The target is 7,8-dihydroneopterin aldolase from Actinomycetota.

Target sequence: MIVEVHGLELFGRHGVGDDERRDGQTFLVDVTLDIAEPKEDEIEATIDYRSVRDIVRSINDSESYQLLETFAAKIADALNTELRVQRVRVSVRKPGIAWAEWTGVTCERP

Starting minibinder sequence: NNLTLRQIRRALRKYDRRINQLKEEFKSEPGSERNIAIKRMRREVRAFQGEVARKAMAEDYDLEELQRQFYELAGKYEALLRLVA

This is the structural model for those sequences.
């Protein structure tokens, strides 16, 4: 069963440039989780989307990373560990790029 | 009008992208009026993006006040576009 959160908008202080980390910028995060199919029709049998949101926000707010790869990896590690899912895919996008709609990285765990 | 928080955030992303294009286009003119205005506008847009993000996270915000702040910022953005035209 695939659970998705797409386009989670964060304001973060990540980047190689000092001004990027000082001023901050918008990042868009997509999360894909591979879970076991729920056996019961109950909220407790699946993943709460708000837990995904809160974990991602916590990683975004706790540190300032230079590399987008590091930021994505920290998110993926936290989601994989805290939610105990079969697979996590995390994509982080920077939409403010002058020559493209965005650039980004994708990280999977395992 | 009925501008939503999502629409405000989308517009701010468009402004940020355009400002970064202008920053690159005019990077050879450090100290010019245009270059100074571009850098100031970039800072203002990003500061408001941060404010909107914090208020959305708290789920305790006055949409009408954010709309007023957005329209004020949008006016400054339009003035920048005229300056660099």
């Amino acid at each position: 069963m695939i659970v998705e959160v797409h386009g989670l908008e964060l304001f973060g202080r990540h980047g190689v440039g000092d001004d990027e980390r000082r001023d901050g910028q918008t990042f868009l995060v997509d999360v894909t989780l591979d879970i076991a199919e729920p056996k019961e029709d109950e909220i407790e049998a699946t993943i709460d989307y708000r837990s995904v949101r809160d974990i991602v926000r916590s990683i975004n707010d706790s540190e300032s990373y230079q590399l987008l790869e590091t930021f994505a990896a920290k998110i993926a590690d936290a989601l994989n560990t805290e939610l105990r899912v079969q697979r996590v895919r995390v994509s982080v996008r920077k939409p403010g790029i002058a020559w493209a709609e965005w650039t980004g990285v994708t990280c999977e765990r395992p | 009008n009925n501008l939503t928080l999502r629409q405000i955030r989308r517009a701010l992303r468009k402004y940020d992208r355009r400002i970064n294009q202008l920053k690159e286009e005019f990077k050879s003119e450090p100290g010019s009026e245009r270059n100074i205005a571009i850098k100031r506008m970039r800072r203002e847009v990003r500061a408001f993006q941060g404010e909107v993000a914090r208020k959305a996270m708290a789920e305790d915000y006055d949409l009408e006040e954010l709309q007023r702040q957005f329209y004020e910022l949008a006016g400054k953005y339009e003035a920048l576009l005229r300056l660099v035209a």

All structures and outcomes described here were predicted by computation, and none has been tested experimentally.

## Candidate 1: Q49->E

Q49, on the binder's second helix, packed against target F11 and hydrogen-bonded to target T26. For Q49->E, the model expected binding to fall relative to the parent, the best design so far. Glutamate kept both contacts, so they did not explain the loss. Its negative charge may have been unwelcome on a target face that already carried the acidic E9 and D23.

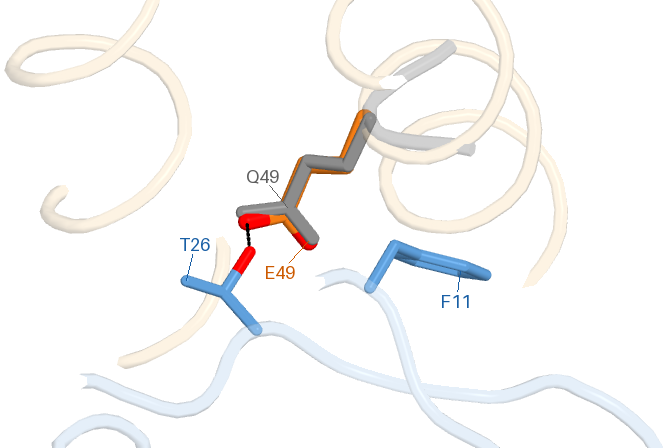
Q49->E beside target F11 and T26, with the old side chain in gray, the new one in orange and target residues in blue. Only one of the repeated predictions is pictured each time, with dashes for its possible hydrogen bonds; some don't hold up in repeat predictions, and the text doesn't count them.

## Candidate 2: R9->H, R43->I, G50->H, A53->G

R9, on the binder's first helix, packed against target E9 and formed a salt bridge with it. On the second helix, R43 lay near the like-charged target R22, while G50 and A53 grazed target F11. Together, the substitutions were predicted to bind about as tightly as the parent, which was retained.

H9 kept the packing without the salt bridge, H50 rested on F11, and I43 and G53 made no lasting contact. Binder R13 gained packing against target L28, and binder M57 against target L10 and R53. Gains and losses may have cancelled.

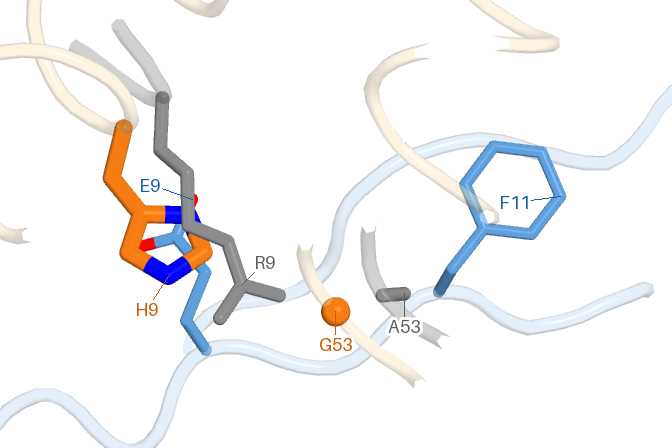
R9->H and A53->G with target E9 and F11.

## Candidate 3: R13->N

R13, on the binder's first helix, lay against target E9 and T26 and formed a salt bridge with E9. The R13->N variant was predicted to bind much worse than the parent, and the model could not place it reliably on the target. Short, neutral asparagine probably supplied neither the reach nor the charge needed here.

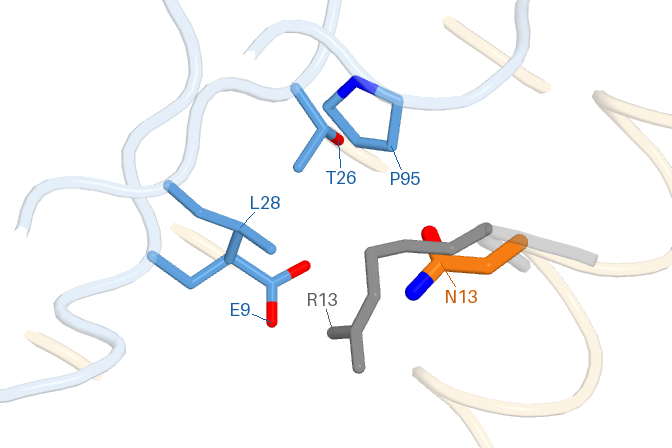
R13->N with target E9, T26, L28 and P95.

## Candidate 4: R13->K

R13->K exchanged the same arginine, the partner of target E9 and T26, for another basic residue. The computed outcome, compared with the parent, was a loss. Lysine preserved the salt bridge and the packing on T26 but no longer packed against E9. Charge alone therefore seemed insufficient, and arginine's broad, flat guanidinium group probably fitted this strand surface better.

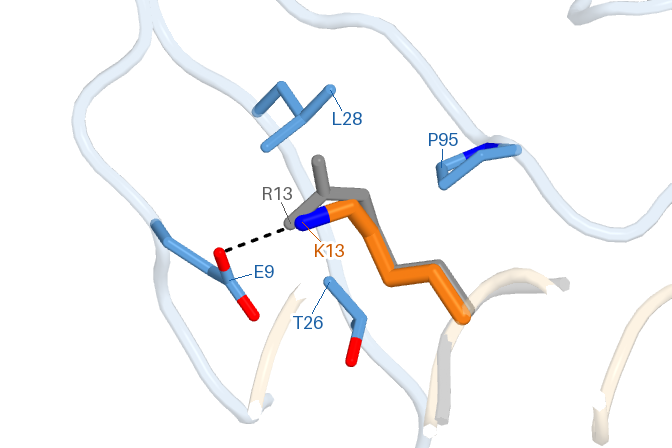
R13->K with target E9, T26, L28 and P95.

## Candidate 5: Q49->L

Q49->L put a hydrocarbon side chain in place of the binder amide that touched target F11 and T26. The substitution was judged inconsequential for predicted binding and was not kept.

Leucine still packed on F11 but could not hydrogen-bond to T26. Elsewhere, binder R9 gained a hydrogen bond to the backbone of target E9, binder R46 packed on F11, and binder M57 met target L8. The bond to T26 appeared dispensable, or at least easily compensated.

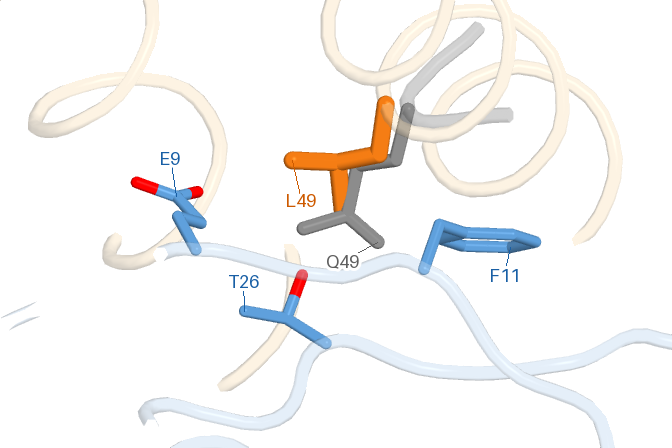
Q49->L with target E9, F11 and T26.

## Candidate 6: R46->K

R46, on the binder's second helix, hydrogen-bonded to the backbone of target G24 and packed against target Q25. For R46->K, the model expected binding to rise, and this variant became the parent.

Lysine kept the bond to G24 but packed against target D23 instead of Q25. Binder R42 also gained packing on D23, binder R9 bonded to the backbone of target E9, and binder M57 met target L8. The slimmer side chain may have let the helix settle more snugly while keeping a positive charge near the aspartate.

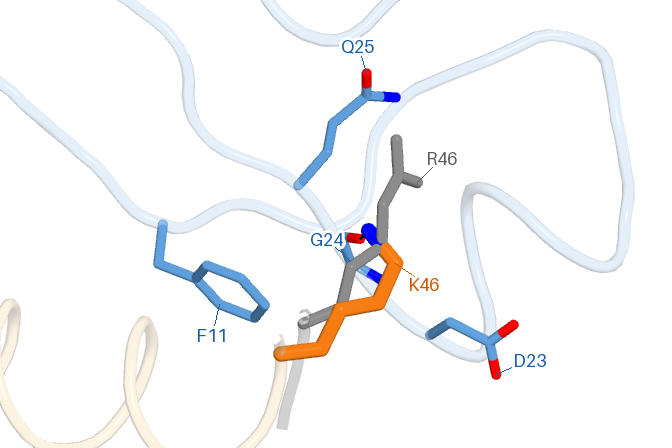
R46->K with target F11, D23, G24 and Q25.

## Candidate 7: Q49->H

Q49->H introduced an imidazole ring where binder Q49 contacted target F11 and T26. This variant was expected to bind far less tightly than the parent, and no dependable complex emerged. Since leucine had been tolerated, the lost glutamine was unlikely to be the whole cause. A rigid, polar ring may have fitted poorly against F11.

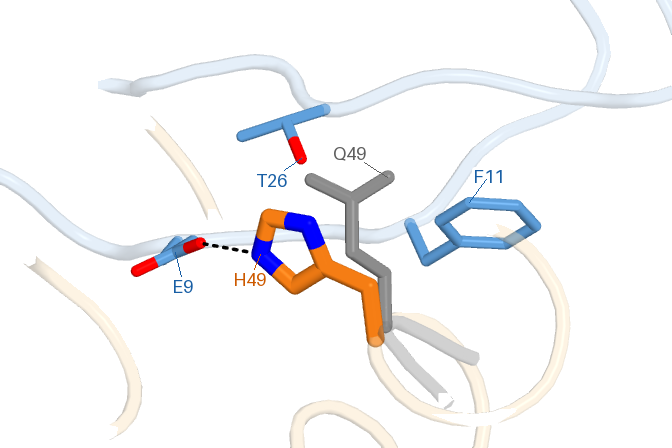
Q49->H with target E9, F11 and T26.

## Candidate 8: R17->Q

In the parent, R17 of the binder's first helix hydrogen-bonded to the backbone of target A100 and packed against target E101. The R17->Q variant was predicted to bind about as well, and the parent stayed.

Glutamine packed on target G96 and bonded to the backbones of I97 and A100, while binder R13 gained contact with target L28. This target loop seemed to accept a neutral side chain that could still bond to its main chain.

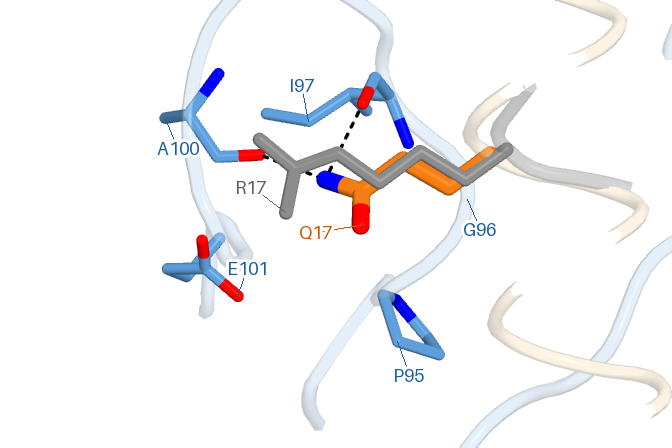
R17->Q with target P95, G96, I97, A100 and E101.

## Candidate 9: K46->E

K46->E reversed the charge of the binder lysine that lay against target D23 and bonded to the backbone of G24. The modelled outcome was a large loss against the parent, with no trustworthy binding pose. A carboxylate would be expected to repel D23, and it could not replace lysine as a hydrogen-bond donor.

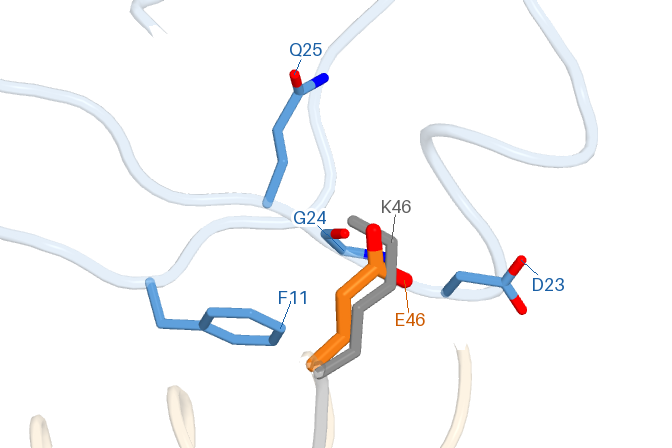
K46->E with target F11, D23, G24 and Q25.

## Candidate 10: G50->V

G50, on the binder's second helix, only brushed target F11. The model judged G50->V detrimental to binding.

Valine packed on F11, but binder K46 lost its packing on target D23, binder M57 left target L8, and binder R9 lost its bond to the backbone of target E9. Branching close to the backbone may have nudged the helix out of position. Size alone was a less likely cause, because histidine had been accommodated here, albeit alongside other substitutions.

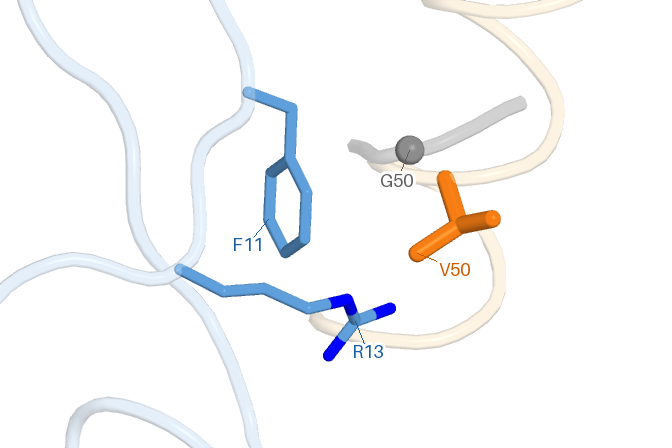
G50->V with target F11 and the target's own R13.

## Candidate 11: R17->I

R17->I placed a branched hydrophobic residue where binder R17 engaged target A100 and E101. The model expected binding to fall below that of the parent.

Isoleucine packed on target G96 but made no hydrogen bond, and binder Q21 lost its bond to the backbone of target A98. Together with the glutamine result, this suggested that hydrogen bonding to the loop mattered more than positive charge.

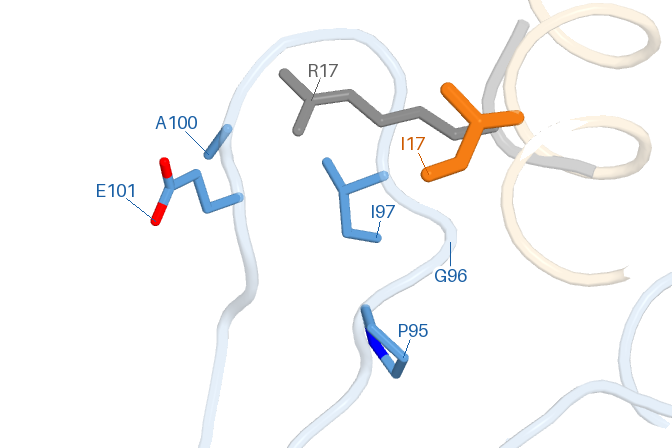
R17->I with target P95, G96, I97, A100 and E101.

## Candidate 12: N35->A, R40->E, M41->L, K46->R

All of these positions lay on the binder's second helix. N35, R40 and M41 had no consistent target contact, whereas K46 touched target D23 and G24. The combination was predicted to bind less tightly than the parent.

A35, E40 and L41 also made no lasting contact. R46 kept the bond to G24, but neither it nor binder R42 packed on D23. Binder M57 lost target L8, and binder Q21 lost its bond to target A98. This agreed with the earlier preference for lysine at position 46, although the other substitutions may have contributed.

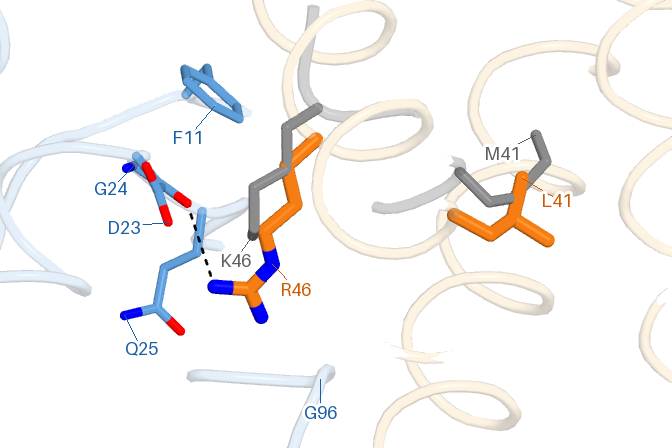
K46->R and M41->L with target F11, D23, G24, Q25 and G96.

## Candidate 13: R13->L, D16->E, R17->A, Q21->W

On the binder's first helix, R13 engaged target E9 and T26, D16 grazed G96, R17 contacted A100 and E101, and Q21 packed on A98 and bonded to its backbone. The variant was predicted to bind far worse than the parent.

L13 retained only the packing on T26, and E16 packed on G96. A17 and W21 made just glancing contact with G96 and A98, respectively, and binder R42 stopped packing on target D23. Removing the salt bridge and backbone hydrogen bonds together probably caused the decline, though no single substitution could be blamed.

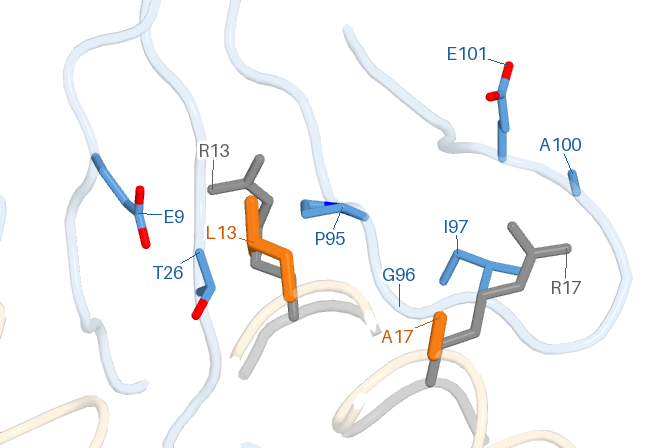
R13->L and R17->A with target E9, T26, P95, G96, I97, A100 and E101.

## Candidate 14: Q49->T

Q49->T shortened the binder side chain that met target F11 and T26. Predicted binding was essentially unchanged, so the parent was retained. Like leucine, threonine packed on F11 without bonding to T26, again suggesting that a neutral, non-aromatic contact with F11 was enough.

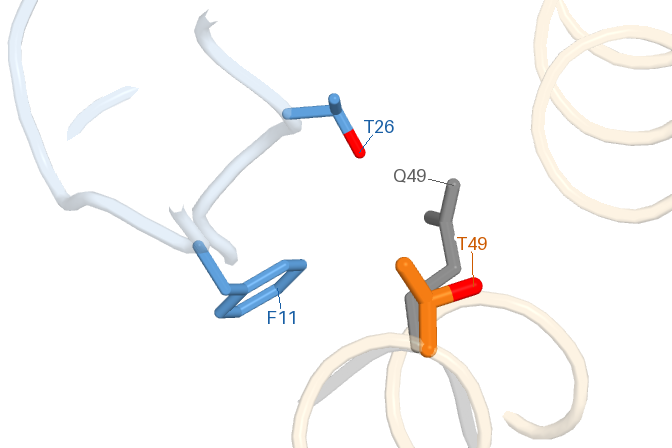
Q49->T with target F11 and T26.

## Candidate 15: R13->K, N20->D, Q49->F, E59->I

Binder R13 contacted target E9 and T26, and N20, on the same helix, bonded to the backbone of target G96. Binder Q49 touched target F11 and T26, while E59, in a binder loop, formed a salt bridge with target R53. The model judged the set highly detrimental to binding and found no convincing pose.

R13->K had already been unfavorable alone, and F49 recalled the poorly tolerated histidine ring. D20 lacked an amide donor, and I59 could not form a salt bridge. Any of these might have contributed.

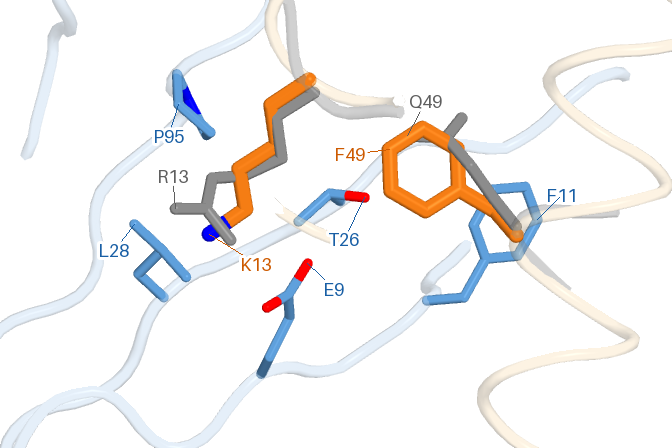
R13->K and Q49->F, laid onto the parent's pose, with target E9, F11, T26, L28 and P95.

## Candidate 16: R9->M, K23->R, R34->K, M41->L

On the binder's first helix, R9 engaged target E9 through packing, a salt bridge and a backbone hydrogen bond, and K23 formed a salt bridge with target D19. R34 and M41, on the second helix, had no regular target partner. The model expected binding to rise, and all four substitutions were carried into the new parent.

M9 kept only the packing on E9, R23 maintained the bridge to D19, and K34 and L41 made no lasting contact. Binder R13 gained packing on target L28. Removing a neighboring arginine may have let R13 settle better against the target, but the contacts did not clearly explain the gain, and no substitution was tested alone.

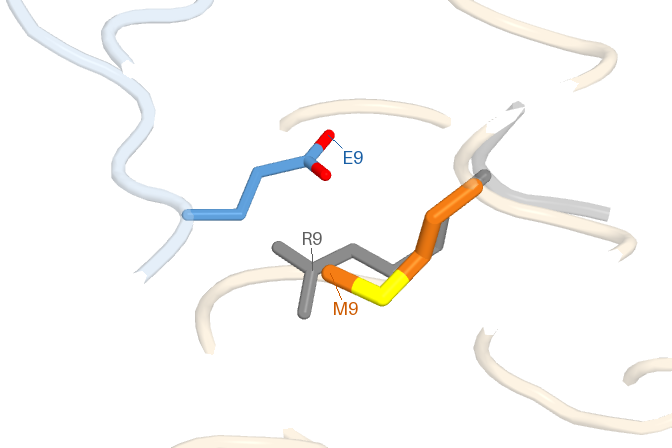
R9->M with target E9.

## Candidate 17: R13->F

Binder R13 now formed its salt bridge with target E9 while packing against T26, L28 and P95. The R13->F variant was expected to bind far less tightly than the parent.

Phenylalanine packed against all of these residues but could not form the salt bridge. Binder R17 lost its packing and backbone bond with target E101, and binder R23 lost its bridge to target D19. Filling the site evidently could not replace arginine's combination of charge and shape.

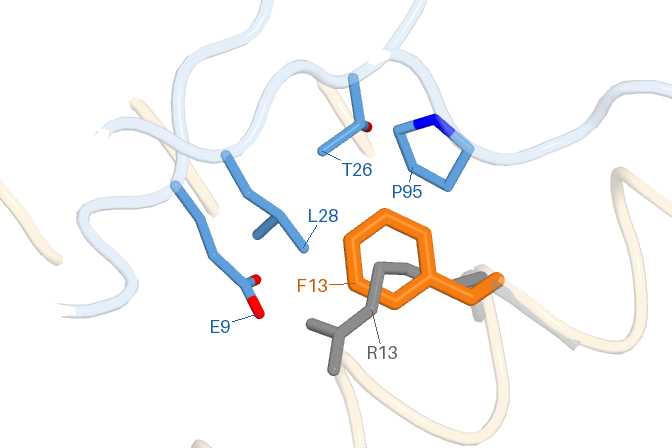
R13->F with target E9, T26, L28 and P95.

## The final design

Candidate 16 was the best design overall. It carried R9->M, K23->R, R34->K, M41->L and R46->K, had a confidently modelled interface, and was predicted to bind far better than the starting design.

Final sequence: NNLTLRQIMRALRKYDRRINQLREEFKSEPGSEKNIAIKRLRREVKAFQGEVARKAMAEDYDLEELQRQFYELAGKYEALLRLVA

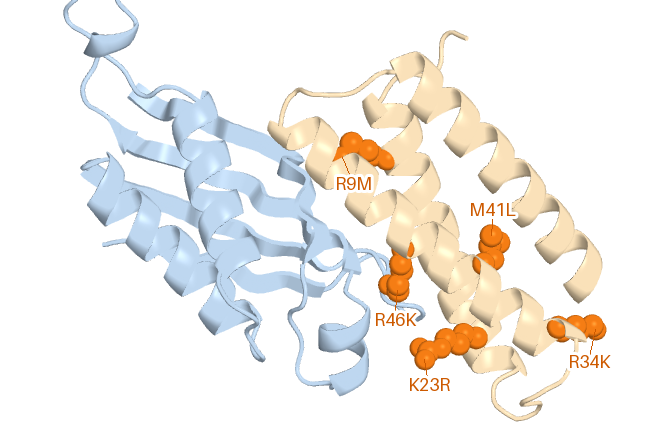
The final complex, with the target in pale blue, the binder in pale orange and side chains that differ from the start as orange spheres.

## What the predictions favored

The predictions favored arginine at binder position 13, paired with target E9 and lying across T26, L28 and P95. Asparagine, lysine and phenylalanine all lowered predicted binding. The salt bridge from position 9, by contrast, could be given up in a design with methionine there. At position 46, beside target D23 and G24, lysine was preferred to arginine, and glutamate was strongly disfavored.

Along the target loop from P95 to E101, the model favored a hydrogen-bonding side chain at binder position 17, either arginine or glutamine, over isoleucine. Against target F11, position 49 accepted glutamine, leucine or threonine, while glycine was preferred to valine at position 50.

The final interface also included backbone bonds from binder N20 and Q21 to target G96 and A98, and packing of binder M57 on target L8, L10 and R57. Salt bridges linked binder R23, R42 and E59 to target D19, D23 and R53, respectively, though none of these positions was varied alone. The clearest predicted liabilities were replacing R13, placing an acid at position 46 or 49, and introducing histidine at position 49.